Scientist: The target is a winged helix-turn-helix domain-containing protein from Lactobacillaceae.

Target sequence: MCPFRTYTVDCKINPNSVRINFTIYHNYYNGELTINFDSQTVKVNQNEIHLTPTEYKVLIILAENTSRVLTHRYLLKEVWGTESVEDTSSLRVTIATLRKKIEVNTQNQYIKTHIGVGYQMVQLDS

Starting nanobody, numbered sequentially: QVQLVESGGGLVQVGGSLRLSCVVSGSISDIEYIGWYRQAPGKRREMVADIIINGNIDYAGSVKGRFTISRDNAKKTSYLQMNNVKPEDTGVYYCRLLADGTYWGQGTQVTVSS

The predicted pose of the binder on its target:
Amino acid sequence: MCPFRTYTVDCKINPNSVRINFTIYHNYYNGELTINFDSQTVKVNQNEIHLTPTEYKVLIILAENTSRVLTHRYLLKEVWGTESVEDTSSLRVTIATLRKKIEVNTQNQYIKTHIGVGYQMVQLDS
Amino acid sequence: QVQLVESGGGLVQVGGSLRLSCVVSGSISDIEYIGWYRQAPGKRREMVADIIINGNIDYAGSVKGRFTISRDNAKKTSYLQMNNVKPEDTGVYYCRLLADGTYWGQGTQVTVSS
């Protein structure tokens, strides 16, 4: 469980009745970044962005572990199924393209690179 | 502390050429991404061209075939060669660098006159 992940519960309410039917949505909110885990929709500053399946998988693993430094080994295992850390190129490319897409403002550095160690989703104050 | 210093902006006639430079000052390692962005008046900042860590280059469709991004790792410099410029290329051009942090330059104005 991500200790810094934010969840939102949306309830559909008929104006003339008590909440009879509600849909539970699991959302992550961090600064301008929003992830809807049910629909796999990612938005930055309310604009939907397209991520490849690999980029999305890296993003949600980082988001679910917000503030924790995740090692190269851990991410390679979880996303690519490999325990070898001698070739981190796929991970580094994926991080670079992910950061390119979500860090469009100077004040929105979401993913911190820990050189020689791994990566960390940083919780931004909005 | 890392700073990005842009140069080469200015006035250029339609159909002309201009070369922008972005020099990285300070100590930086493991550059993941170098990009050029632009912002026209009343518009959002948009990617123009970039290079990611594996060397792959991407261009915005509006500049493909006219602009060329390159880098000189020894000089810690990236370049944007702008050829056959058009009025819609007018704007403030920013270099962007992703490494241990996110860095932007202060921008350089490019104005295309007819």

Colleague: Every structure here, and every gain, loss or tie in binding, is computed rather than measured.

Scientist: Which way does binding move with A99->Y/G101->N, in CDR3?

Colleague: It is predicted to improve. Both positions keep their backbone hydrogen bonds to target R99, while Y99 adds one to target T113 and rests against I115. N101 hydrogen-bonds to target Q109. The larger side chains probably use surface that alanine and glycine cannot reach. This becomes the baseline.

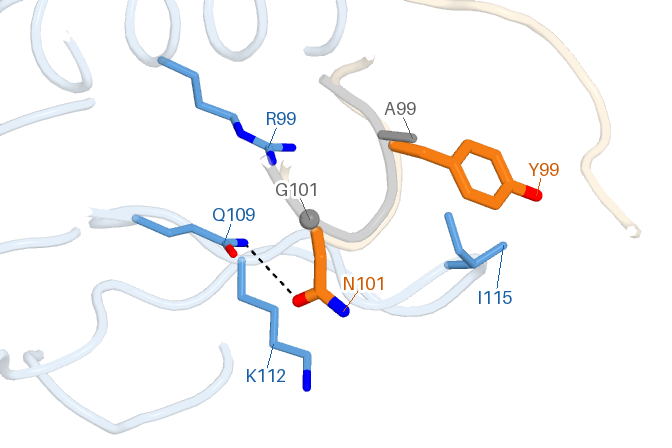
A99->Y/G101->N near target R99, Q109 and I115, with old side chains gray, new ones orange and target residues blue. Here and below, any dashes link polar atoms that lie close in one sampled model; the text follows the consensus of the predictions, so the two can differ.

Scientist: What's the verdict on E32->D in CDR1 with I53->L in CDR2?

Colleague: Beneficial, by prediction. D32 keeps the salt bridge to target R92, and L53 touches both R92 and V93 on the target's helix, where isoleucine reaches only V93. The pair may fit more snugly around that arginine. Both changes carry forward.

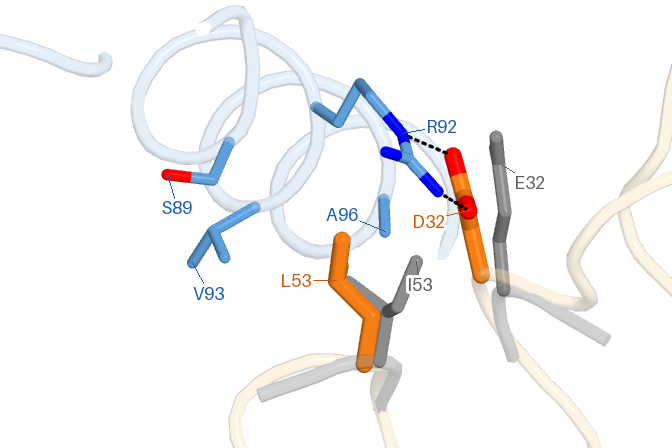
E32->D/I53->L beside target R92 and V93.

Scientist: Does D32->E/Y33->M, in CDR1, weaken the interaction?

Colleague: No, the predicted interaction is essentially unaffected. The longer E32 moves its salt bridge from target R92 to R99 and hydrogen-bonds to T113, while M33 gives up tyrosine's contact with target K100. Gains and losses may cancel. The baseline stays.

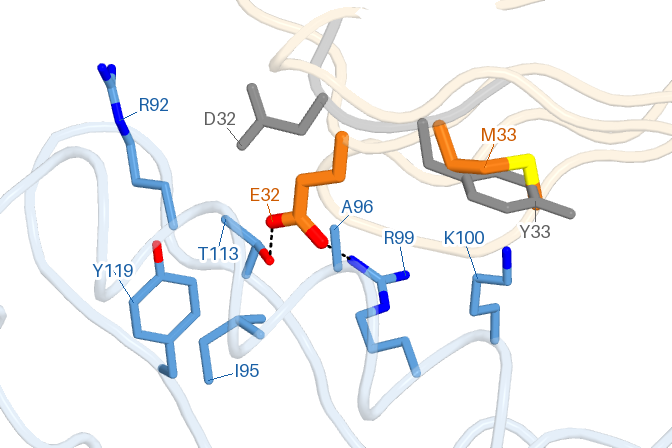
D32->E/Y33->M with target R92, R99, K100 and T113.

Scientist: Any binding penalty from L53->I/D58->P, in CDR2?

Colleague: Yes, a large predicted one, with no reliable binding position. Isoleucine is accommodated in earlier designs, so I suspect the proline, which removes D58's salt bridge to target K100 and constrains the backbone.

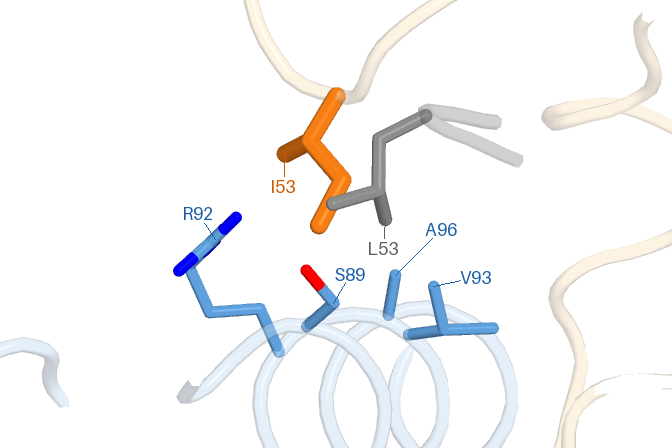
L53->I beside target R92 and V93.

Scientist: Is D32->F/N54->I, in CDR1 and CDR2, worse than the baseline?

Colleague: Yes, it is predicted to be far worse. D32's salt bridge to target R92 and N54's contact with target V93 disappear, and neither replacement finds a steady partner. Extra hydrophobic surface probably offers little unless it meets the target.

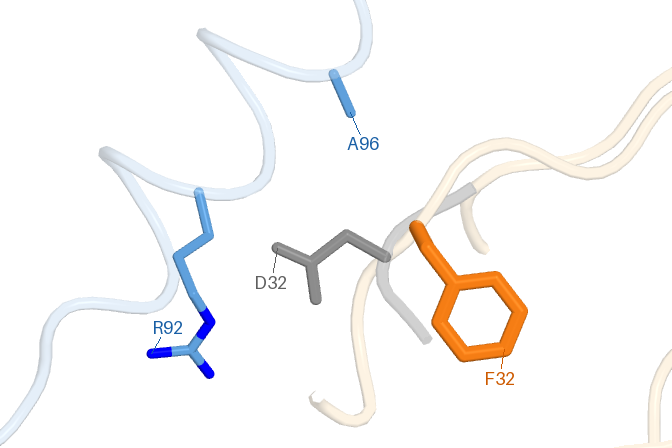
D32->F near target R92 and A96.

Scientist: Which direction for Y99->A/T102->S, in CDR3?

Colleague: Downward, as modelled. S102 preserves threonine's contacts with target Q109, but A99 loses the packing on target I115 and the backbone bond to T113. That suggests the missing ring matters more.

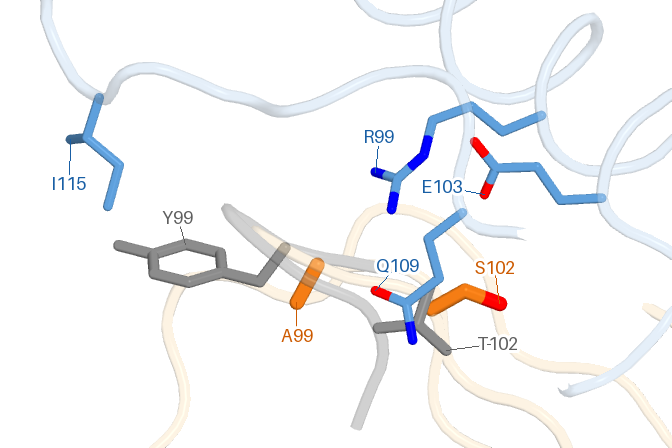
Y99->A/T102->S with target R99, Q109 and I115.

Scientist: Your verdict on L98->V/Y99->W, in the same loop?

Colleague: Strongly detrimental in the prediction. V98 still touches target R99 and W99 still covers I115, but position 99 loses its backbone bonds to target R99 and T113. Valine, branched close to the backbone, might seat the loop differently, though either change could be responsible.

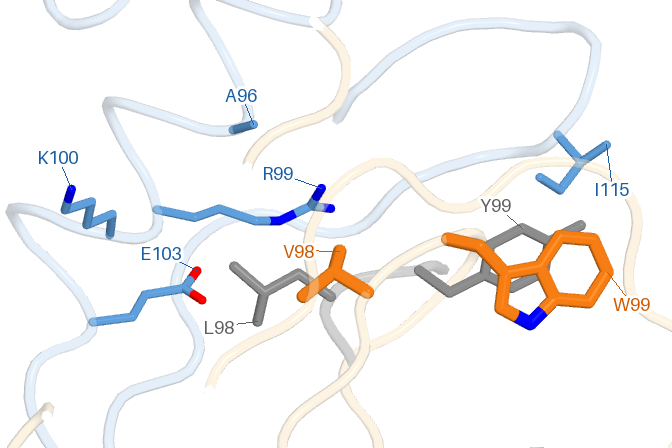
L98->V/Y99->W with target R99, E103 and I115.

Scientist: Does Y33->R in CDR1 with L98->M in CDR3 loosen the interaction?

Colleague: Yes, predicted binding weakens sharply, and the complex has no dependable arrangement. In the baseline, Y33 lies against target K100 and L98 against target R99. Arginine could be repelled by that positive patch, but the methionine's share is unknown.

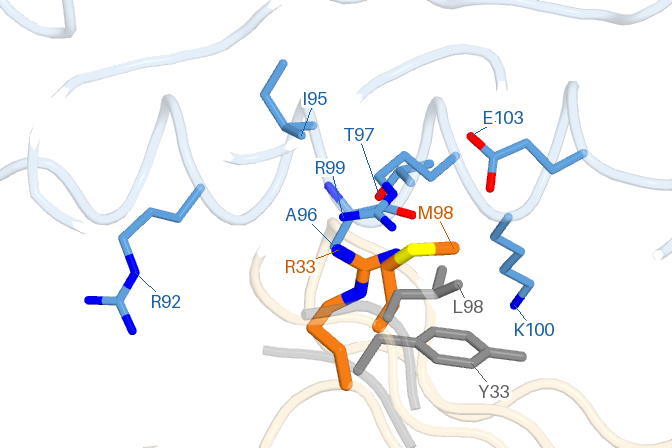
Y33->R/L98->M laid onto the baseline's pose, near target R99 and K100.

Scientist: Is there a cost to Y99->R/D100->Q, in CDR3?

Colleague: Yes, a predicted penalty. The new arginine retains tyrosine's backbone bonds and contact with target I115. Q100 also touches I115 but loses aspartate's backbone bond to target T113. The added positive charge may also suit this basic surface poorly.

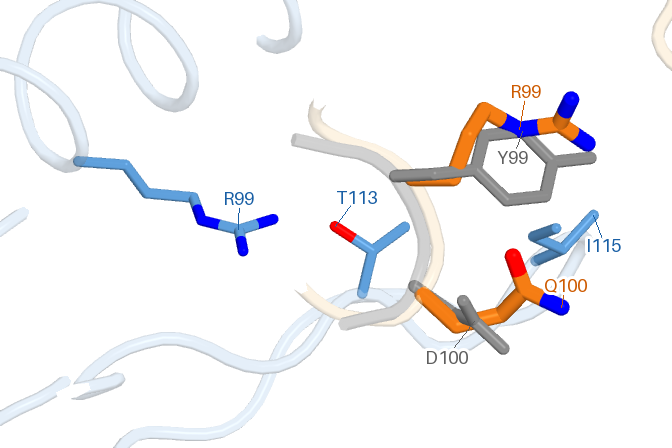
Y99->R/D100->Q with target R99, T113 and I115.

Scientist: Does L53->E in CDR2 with D100->Y in CDR3 bind worse than the baseline?

Colleague: Yes, far worse computationally. E53 keeps target V93 but loses R92, forming no salt bridge despite its charge. Y100 leaves target I115 for R92, with backbone bonds to R99 and T113. The loop apparently shifts, and its new contacts don't compensate.

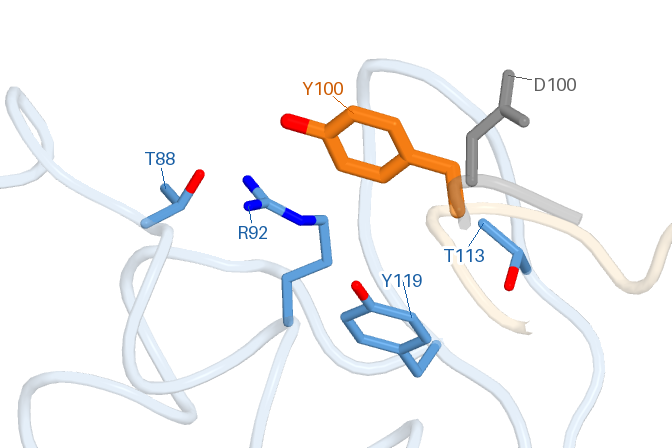
D100->Y near target R92 and T113, with the old binder laid onto the new pose.

Scientist: Where does D58->N in CDR2 with L98->I in CDR3 take binding?

Colleague: It is expected to deteriorate. Neutral N58 only grazes target K100, where aspartate forms a salt bridge, so the lost charge is a plausible cause. I98 still meets target R99, although neighbouring Y99 loses its backbone bond to target T113.

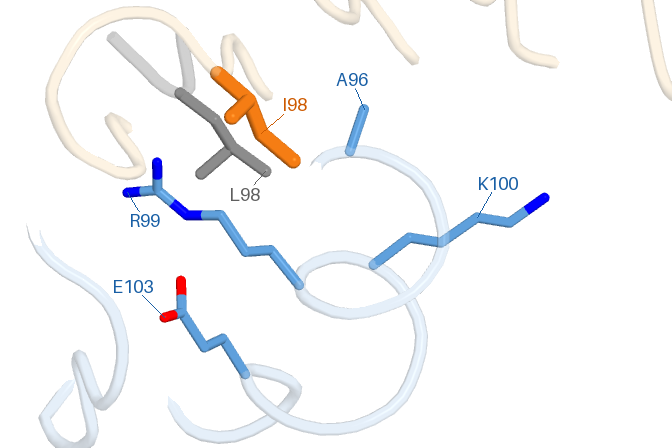
L98->I near target R99 and K100.

Scientist: How do you judge D100->G/N101->G, in CDR3?

Colleague: As very detrimental, on the predictions. G100 keeps the backbone bond to target T113 but no longer touches I115. Position 101 makes only faint contacts in either design. Consecutive glycines may make the loop more flexible and costlier to hold in place.

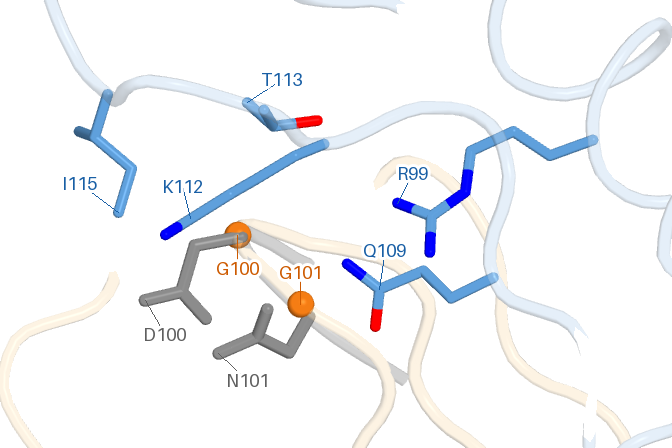
D100->G/N101->G with target Q109, T113 and I115.

Scientist: Is the interaction weakened by D32->T in CDR1 with T102->L in CDR3?

Colleague: Yes, greatly, in the model. T32 still touches target R92 but cannot form a salt bridge, while L102 keeps threonine's contacts with target Q109. This hints that position 32 needs its negative charge, though leucine may contribute.

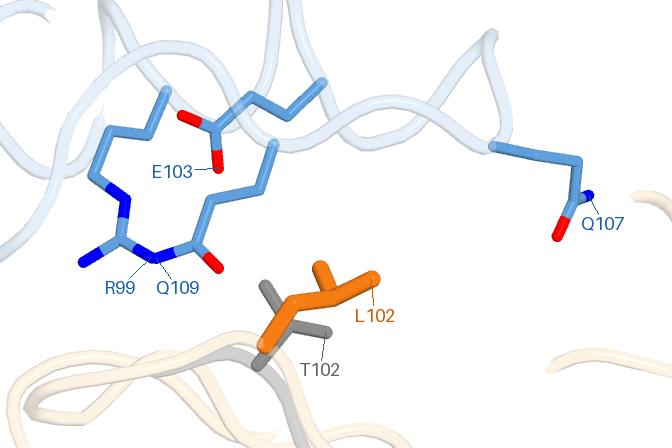
T102->L near target E103 and Q109.

Scientist: Any penalty from L98->R/Y99->W, in CDR3?

Colleague: None; it's a predicted bonus. Like leucine, R98 lies against target R99, despite their like charges. It also forms a salt bridge with target E103 and hydrogen-bonds to Q109 and the backbone of I111. W99 retains tyrosine's contacts. This differs from L98->V/Y99->W only at 98, so arginine accounts for the gap between them, probably through its reach and polar tip. Both changes enter the baseline.

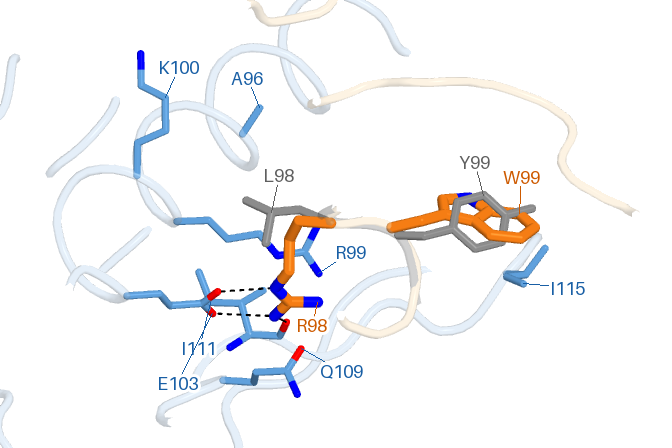
L98->R/Y99->W with target R99, E103, Q109, I111 and I115.

Scientist: Is D30->Q/D32->W, in CDR1, a poorer binder than this baseline?

Colleague: Yes, much poorer by prediction, with no trustworthy placement on the target. Both aspartates form salt bridges with target R92, and neither replacement can. Tryptophan's bulk may compound the loss.

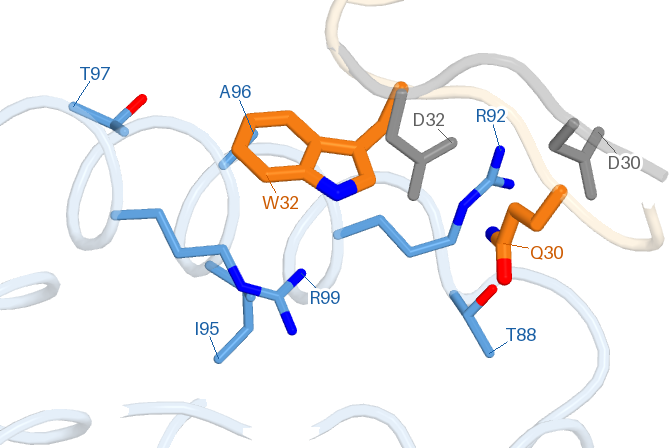
D30->Q/D32->W laid onto the baseline's pose, near target R92.

Scientist: Which way does binding go with N54->D in CDR2 and R98->P in CDR3?

Colleague: Steeply down in the calculation, and the binding position becomes uncertain. Proline cannot reproduce R98's bonds to target E103, Q109 and I111, and may distort the loop. Aspartate also puts a charge where N54 meets the target's hydrophobic V93.

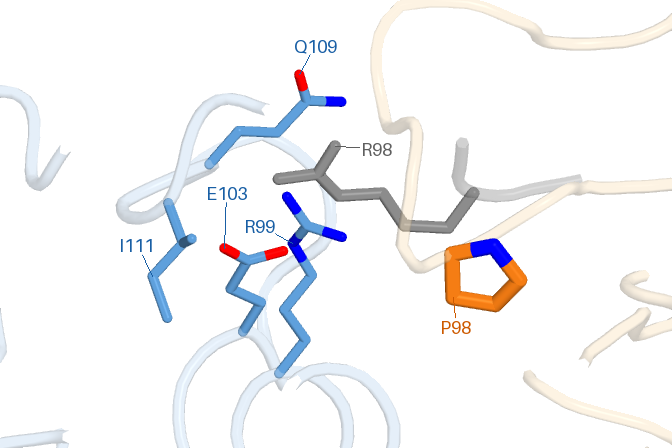
R98->P with target R99, E103, Q109 and I111.

Scientist: And the verdict on R98->Y/W99->Y, in CDR3?

Colleague: Detrimental, as predicted. Y98 touches target R99 but makes none of arginine's polar bonds. Y99 keeps target I115 and T113, losing the backbone bond to R99. Since tyrosine serves at 99 in earlier baselines, losing the arginine is the likelier cause.

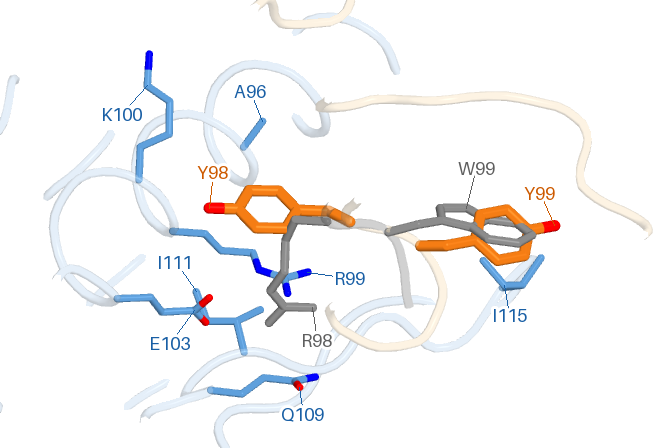
R98->Y/W99->Y with target R99, E103, Q109 and I115.

Scientist: Does D32->E in CDR1 with L53->F in CDR2 weaken binding?

Colleague: Yes, the modelled drop is large. E32 again trades target R92 for R99. F53 adds target A96 to leucine's contacts, but the binder's framework residue Y37 loses target T106. Glutamate is tolerated in other designs, so the ring may be displacing the binder.

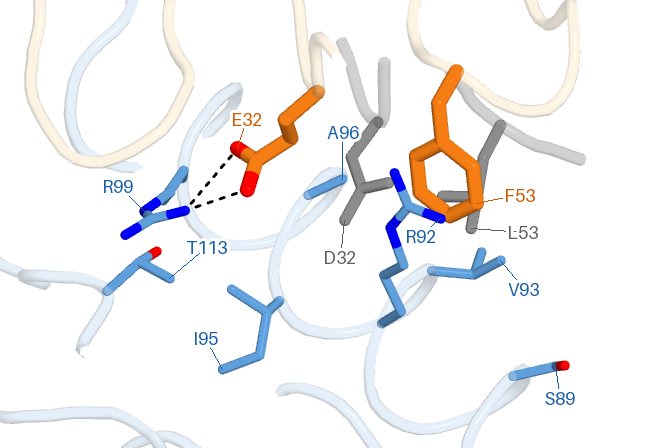
D32->E/L53->F with target R92, V93, A96 and R99.

Scientist: Does D50->I in CDR2 with T102->A in CDR3 carry a penalty?

Colleague: Yes, a heavy predicted one, leaving no credible binding arrangement. Isoleucine cannot replace D50's salt bridge to target K100, and alanine lacks the hydroxyl with which T102 can bond to target Q109. Either loss could matter.

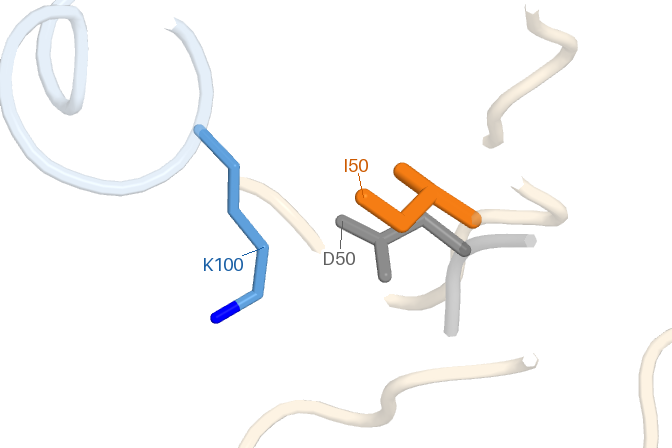
D50->I beside target K100.

Scientist: Which design comes out best overall?

Colleague: The one carrying E32->D/I53->L/L98->R/A99->W/G101->N. It is predicted to bind far better than the starting nanobody, with a confidently modelled interface.

Final sequence: QVQLVESGGGLVQVGGSLRLSCVVSGSISDIDYIGWYRQAPGKRREMVADIILNGNIDYAGSVKGRFTISRDNAKKTSYLQMNNVKPEDTGVYYCRLRWDNTYWGQGTQVTVSS

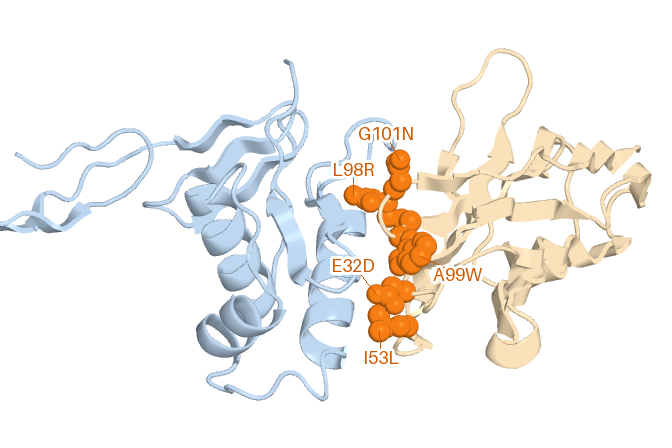
The final complex, with the target pale blue, the binder pale orange and side chains that differ from the start as orange spheres.

Scientist: So what does this target want from a binder?

Colleague: The changes come in pairs, so individual preferences are mostly inferred. The predictions favor acids facing the target's basic helix: binder D30 and D32 for R92, and D50 and D58 for K100. Beside them, a medium-sized hydrophobic residue, leucine at 53, suits target R92 and V93.

In CDR3, they favor arginine at 98, reaching target E103, Q109 and I111, and an aromatic residue at 99, covering target I115 while its backbone bonds to R99 and T113. The binder's D100 also touches I115, polar N101 and T102 engage target Q109, and framework residues Y37 and W104 rest on target T106.

They disfavor neutralizing the helix-facing acids, adding positive charge at 33, or putting a ring at 32 or 53. Proline at 58 or 98 and paired glycines at 100 and 101 are also best avoided.